# Fitting a nanobody to a 4-fold beta flower protein

How do you grip a surface that is greasy in one place and charged right beside it? Our target, a 4-fold beta flower protein from Pseudomonadota, presents leucine, isoleucine and phenylalanine on its strands, with aspartates in the adjoining loops. A binder has to cover the hydrocarbon without stranding the charges.

Here is the target: MRAAFLMIALVTTFAPAYAAQEISLFSSSGEAVAYVAVDDDLTIYLWEGKPVAYLVPINDTEFNVFSFEGTHLGWFVSGLLRDHEGNAACAVKGAISMTNLEGLKGLKELKPLKGLKELTPLRPLFSSTWSQVPCEGLLQQ

And here is our starting nanobody: QVQLVETGGGLVQPGGSLRLSCTASGFSSRIVVATWYRQAPGKQRELVAVILAGDAITNYTDSVRGRFTISRDNTKNMVYLQMNSLKPEDTAVYYCNVYGNKSWGQGTQVTVSS

Predicted starting complex, target first:
Amino acid sequence: MRAAFLMIALVTTFAPAYAAQEISLFSSSGEAVAYVAVDDDLTIYLWEGKPVAYLVPINDTEFNVFSFEGTHLGWFVSGLLRDHEGNAACAVKGAISMTNLEGLKGLKELKPLKGLKELTPLRPLFSSTWSQVPCEGLLQQ
Amino acid sequence: QVQLVETGGGLVQPGGSLRLSCTASGFSSRIVVATWYRQAPGKQRELVAVILAGDAITNYTDSVRGRFTISRDNTKNMVYLQMNSLKPEDTAVYYCNVYGNKSWGQGTQVTVSS
């Protein structure tokens, strides 16, 4: 006698509970790999829910990106998360013409305490060329 | 001390438009992230729109996408929500907030009814 647990994946048949406070970050593959949680101190979570970085405003339009250890990872400018060569590692929807695919988000893990931020390096010329470092790789150092 | 004052609500027919305004007084710094929330009677407050900085990086809840537009004017410390093609489901008290602020204004009532 097989008790087929037809799992009540029914819980997932309702409209997804996307929170507008979460802005997806896409890799060059077009897959969402992280997001900015704007109501959570501008924290960047990996899609599976691991907190890896956060944004610190520079001015009206630009942000530094820091790891929780305080390492400077790059800049978030014009919807592109840019590495130290100025190339795009991550993009918000619409910042670069690309396919945008979103899977199910994981549960958020508890954030660590923020470490002492390092001095910001000299800013390179920014481009829209894709970085050789993948989005999720840049965000994890 | 930051004070948020929402205005521009009112009674409007389905398909109509309203422009909500939010004044963020007492801020010594620029508005970097701004949000609009709404709360219908007996429901939890939900975020409807967010804007990051002046690059117009925006996001919306699905029920308002394409109909609502968030914007800001840092020279006036103002945040706006343009609401088009209004539906009865949009009836709620609307609240703004800005990054770094923990307190709420009184909100502005929007009622969409024939």

Numbering runs sequentially along each chain, with no antibody scheme. Every structure and binding outcome you will meet is computed, and none is measured. We compare each mutant with the current lead, the best design so far.

## CDR1, CDR3 and the aspartates

V33R with Y99S renders the binder far less potent at binding the target, by prediction. The binder's V33 and Y99 both lean on target L42, and Y99 also reaches D41. The mutant has no reliable pose, but we can suspect that a charge and a small hydroxyl make poor cover for a leucine.

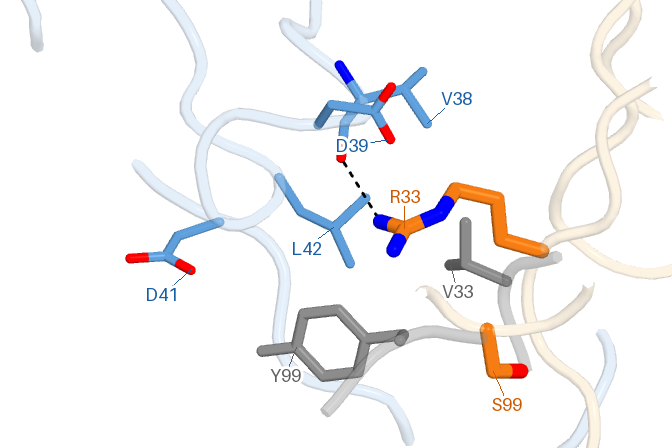
V33R and Y99S near target V38, D39, D41 and L42, with old side chains gray, new ones orange and target residues blue. Only one of the repeated predictions is pictured each time, with dashes for its possible hydrogen bonds; the text follows the consensus of the predictions, so the two can differ.

R30Y with A53V and Y99P is worth a look, because it severely impairs predicted binding. We give up a salt bridge to target D60, add bulk beside target T61 and lose the ring against L42. With no trustworthy pose, we cannot apportion blame.

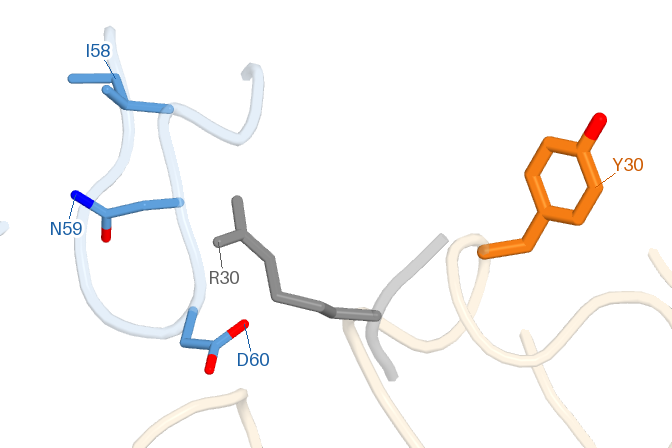
R30Y, laid onto the earlier pose, beside target I58, N59 and D60.

For R30I, V32L and V33A, the predicted change in binding is a decrease. I30 still meets target D60 but cannot pair with its charge. L32 keeps target P57 and F63 and adds D60, while A33 leaves L42 and only grazes V38. Backbone hydrogen bonds to target D60 and A20 also vanish, so the cost may be spread out.

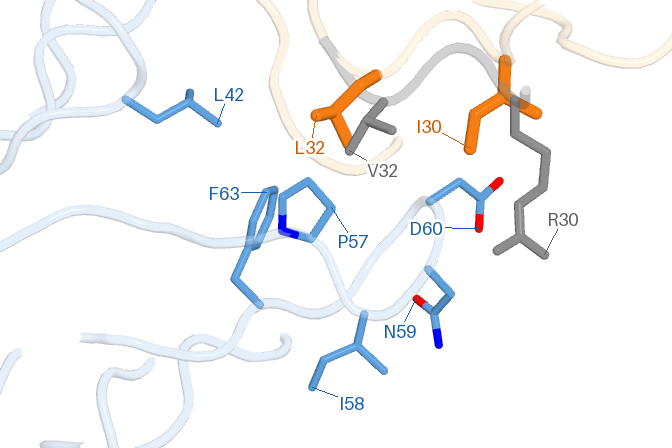
V32L and R30I near target L42, P57, D60 and F63.

V33T, L52I and Y99N together make the binder less potent in the model. The pose shifts: T33 moves from target L42 to V38, I52 trades target I23 for F63, and N99 finds no lasting partner. Binder Y37 gains a hydrogen bond to target Q21, apparently too little compensation.

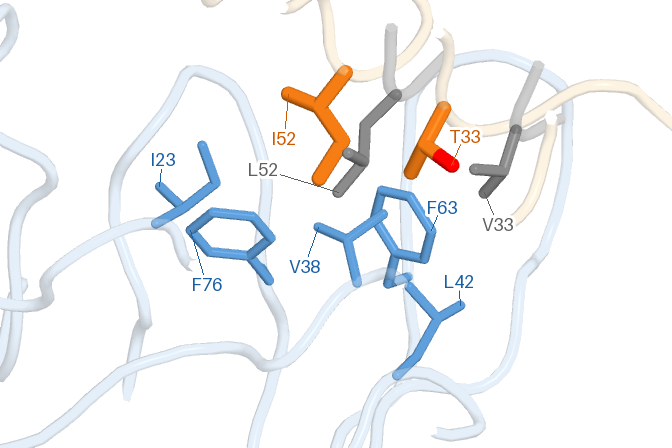
L52I and V33T among target I23, V38, L42, F63 and F76.

## CDR2 and the hydrophobic strands

L52G with Y99T deserves a look, since it sharply weakens predicted binding. We remove the leucine touching target I23 and the ring touching D41 and L42. No convincing pose emerges, plausibly because two nonpolar supports go at once.

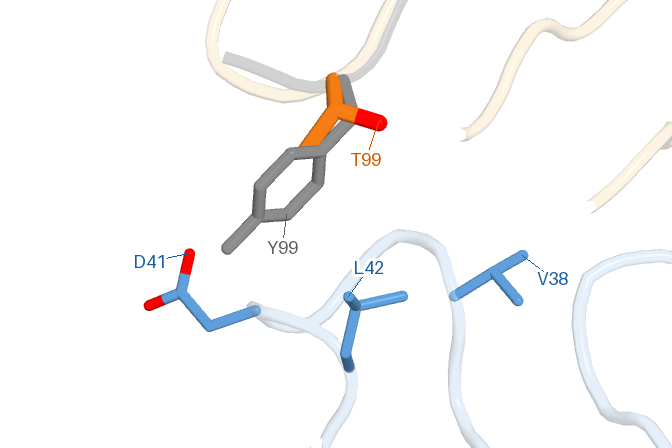
Y99T, laid onto the earlier pose, near target V38, D41 and L42.

The forecast for R30S, V50L and I57F is a large decrease in binding. Serine gives up the salt bridge to target D60. The other mutations enlarge side chains already against target V38, I23 and F76. Crowding is possible, but the pose is too uncertain to say.

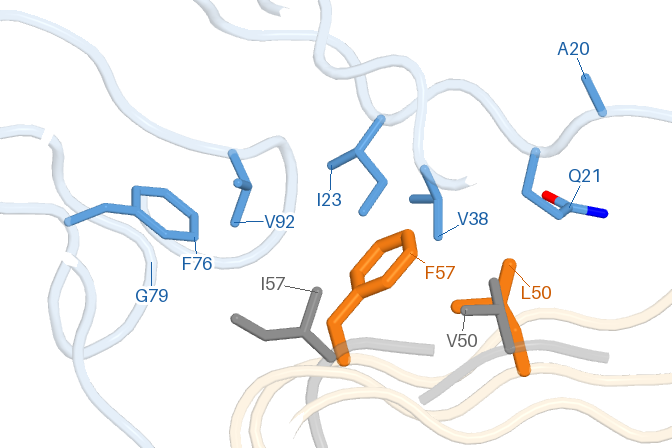
I57F and V50L near target I23, V38, F76 and V92.

L52P, G54N and D55E leave the binder far less potent in prediction. Binder D55 has no regular partner, but L52 touches target I23 and G54 makes a backbone hydrogen bond with D60. Adding proline and removing glycine could reshape CDR2, though we have no dependable pose to check.

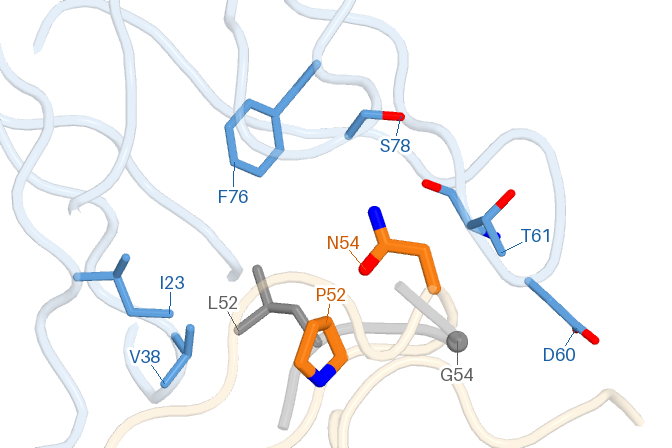
L52P and G54N, laid onto the earlier pose, near target I23, D60, T61 and F76.

L52A merits attention, because it greatly impairs modelled binding. This time one mutation is enough to leave the pose unresolved. Alanine is nonpolar but short, so I infer that leucine's reach toward target I23 matters.

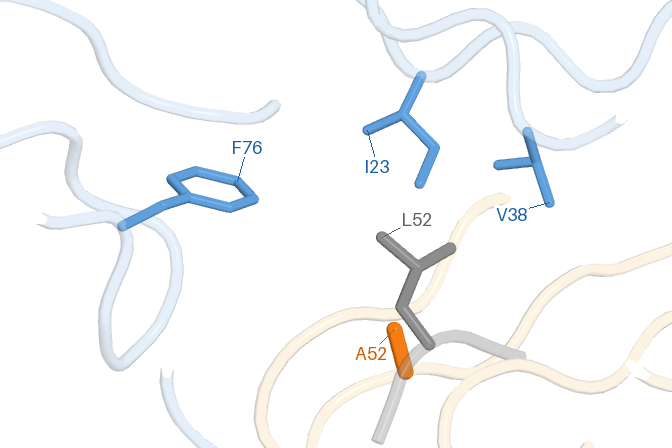
L52A facing target I23, V38 and F76.

## The loops around the strands

For R30S with V32P, the predicted change in binding is an increase. S30 replaces the salt bridge with a hydrogen bond to the backbone of target D60. P32 keeps target P57 and F63, adds D60 and may stiffen CDR1. Evidently the salt bridge is dispensable here. We carry both mutations into the current lead.

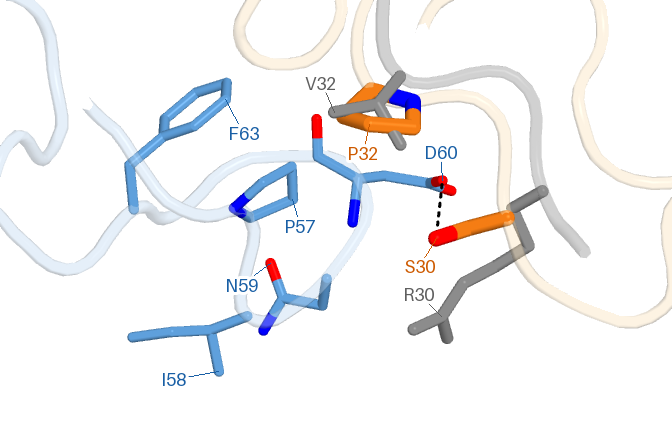
V32P and R30S beside target P57, N59, D60 and F63.

A56L renders the binder more potent, according to the model. Alanine has no consistent contact, whereas leucine reaches target S78, probably covering surface that was going unused. Binder S30 also picks up target N59, and binder L47 picks up D39. We keep L56.

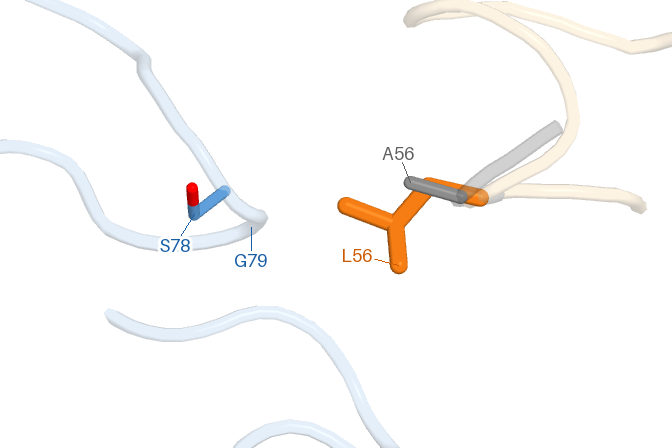
A56L beside target S78 and G79.

G54D, L56F and G100K are worth examining, because together they improve predicted binding. D54 loses the backbone hydrogen bond to target D60 and only brushes T61, S78 and G79. F56 lies against target G94, where the lack of a side chain may let a ring approach closely. K100 just reaches target D41.

Meanwhile, binder L52 exchanges target I23 for F63 and F76. We cannot credit any one mutation, and all three join the current lead.

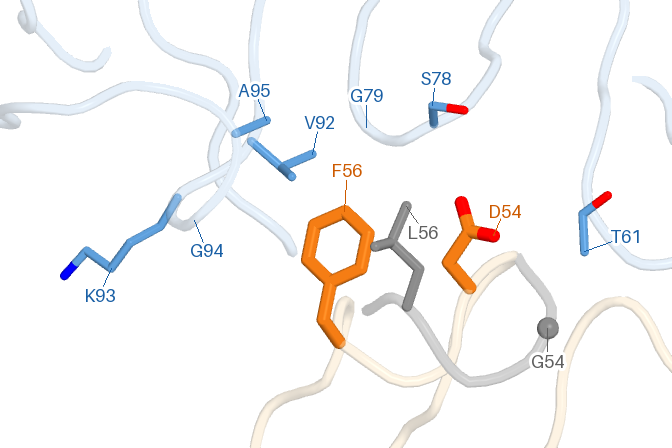
L56F and G54D near target T61, S78, G79, G94 and A95.

The computed change in binding for I57T is a large decrease. Threonine retains target I23 and F76 but loses V92, and binder Y37 loses its hydrogen bond to target D39. A hydroxyl against nonpolar neighbors might be costly in this setting, but the contacts do not fully explain so large a drop.

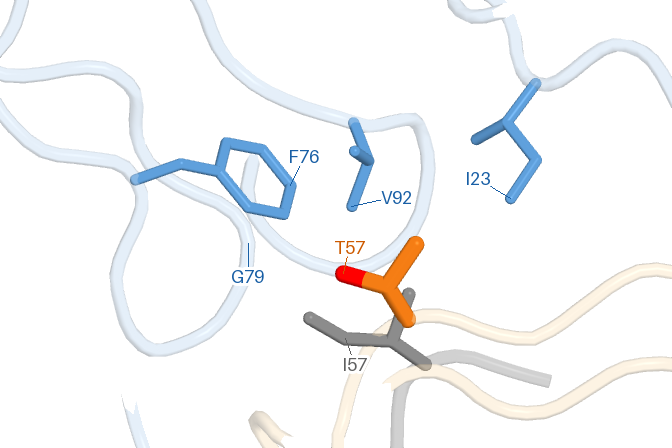
I57T among target I23, F76, G79 and V92.

## CDR1 and CDR2 around the target's F63

S29D, P32N and A53Y render the binder much less potent in the model. We add an acid near the loop facing target D60, remove the proline against P57 and F63, and put a large ring where alanine meets T61 and F63. Repulsion and crowding are both plausible, but the model cannot settle on a pose.

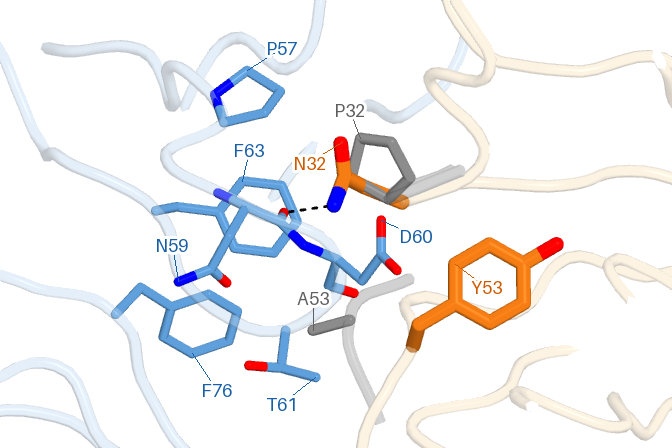
P32N and A53Y near target P57, D60, T61 and F63.

P32N alone is worth a look, because it impairs predicted binding, though less severely. Asparagine keeps target P57, D60 and F63 and even adds a hydrogen bond to the backbone of target N59. Perhaps a nonpolar, rigid residue matters more than that bond. The comparison also suggests that S29D, A53Y or both add damage in the previous mutant.

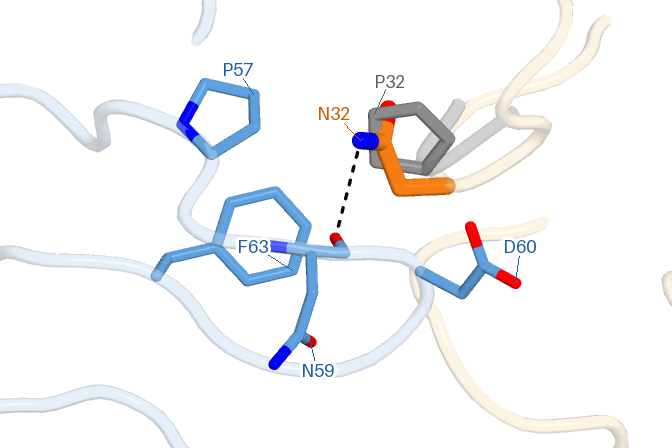
P32N beside target P57, N59, D60 and F63.

For S30M, the predicted change in binding is essentially none. Methionine exchanges serine's hydrogen bond to target D60 for packing against target N59 and D60, which seems an even trade. The current lead keeps serine.

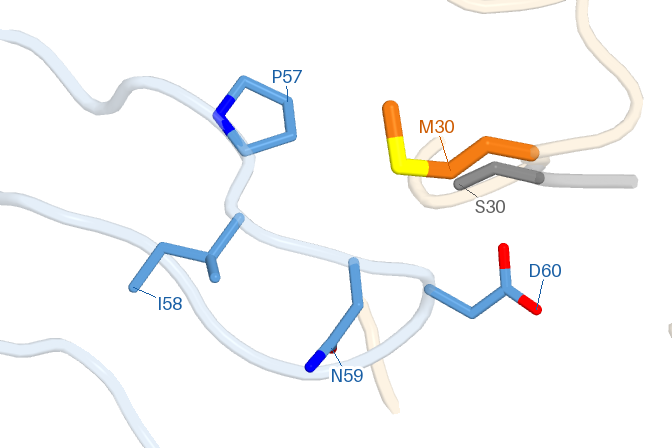
S30M along target P57, I58, N59 and D60.

L52F, D54Q and T58I make the binder far less potent in prediction. Binder D54 and T58 only skim the target, but L52 sits against target V38, F63 and F76. Phenylalanine may be too bulky there, though three mutations and no credible pose leave that a guess.

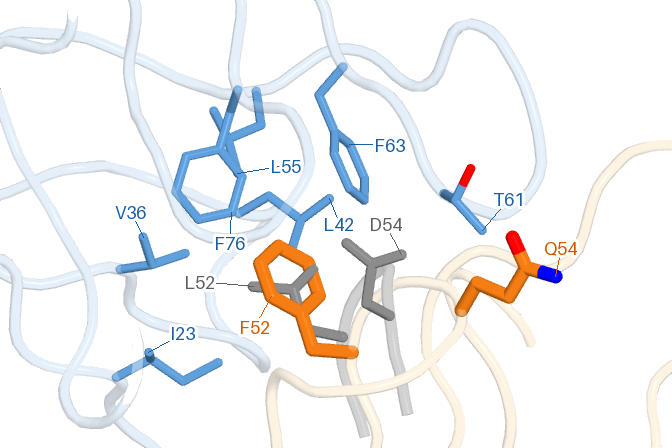
L52F and D54Q near target I23, V36, T61, F63 and F76.

A53G with I57S repays a look, because it improves predicted binding. G53 only grazes target D60, T61 and F63, and S57 gives up I23 and F76 but keeps V92. Binder L52 now gains target I23 and V36, so perhaps smaller neighbors let it settle in.

Given the I57T result, polarity alone cannot explain position 57. Serine's smaller size or the accompanying glycine may make the difference. We keep both mutations.

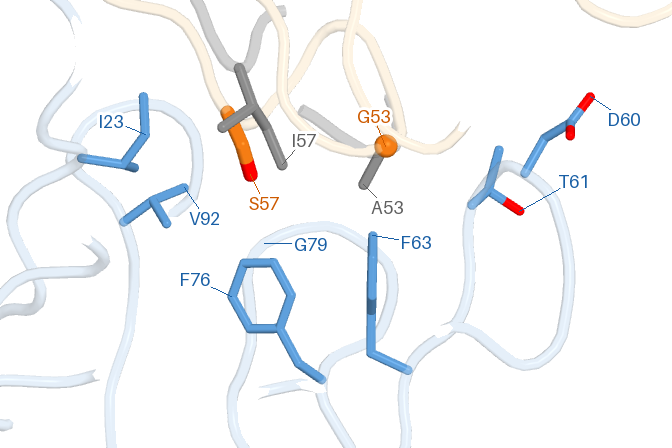
I57S and A53G near target I23, T61, F63, F76 and V92.

## The interface as a whole

That mutant is our best design, with a confidently modelled interface and far better predicted binding than the start. It carries R30S, V32P, A53G, G54D, A56F, I57S and G100K.

Here is its sequence: QVQLVETGGGLVQPGGSLRLSCTASGFSSSIPVATWYRQAPGKQRELVAVILGDDFSTNYTDSVRGRFTISRDNTKNMVYLQMNSLKPEDTAVYYCNVYKNKSWGQGTQVTVSS

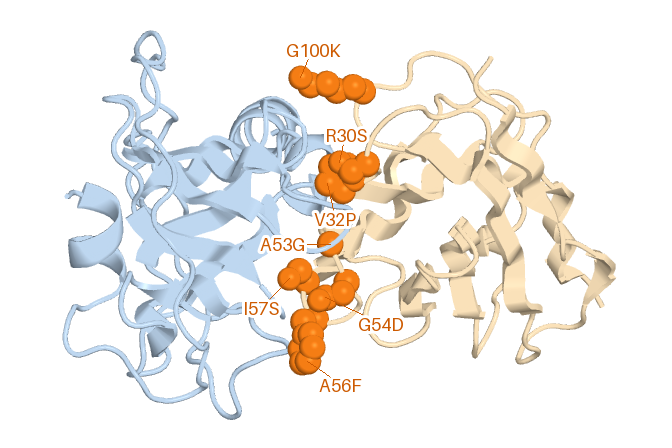
The whole final complex, target pale blue and binder pale orange, with side chains that differ from the start as orange spheres.

So what does this target want? The predictions favor leucine at binder position 52, covering target I23, V36, V38, F63 and F76, with small neighbors at 53 and 57. They favor proline at 32 against target P57 and F63, and a large hydrophobe at 56, where phenylalanine ends up against target S78 and A95. Binder V33 and Y99 stay against target V38 and L42 respectively, although neither is ever mutated alone.

At the edges, the favored design pairs binder K100 with target D41 in a salt bridge, and bonds the backbone of binder I31 to target D60. Position 30 accepts serine or methionine. Binder L47 rests on target A20 and Q21, while binder N59 hydrogen-bonds to the backbone of target A19 and E22.

The clearest things to avoid, by these predictions, are alanine at 52, asparagine at 32 and threonine at 57 while 53 is still alanine. Judge each new hydrogen bond together with the packing and loop shape around it.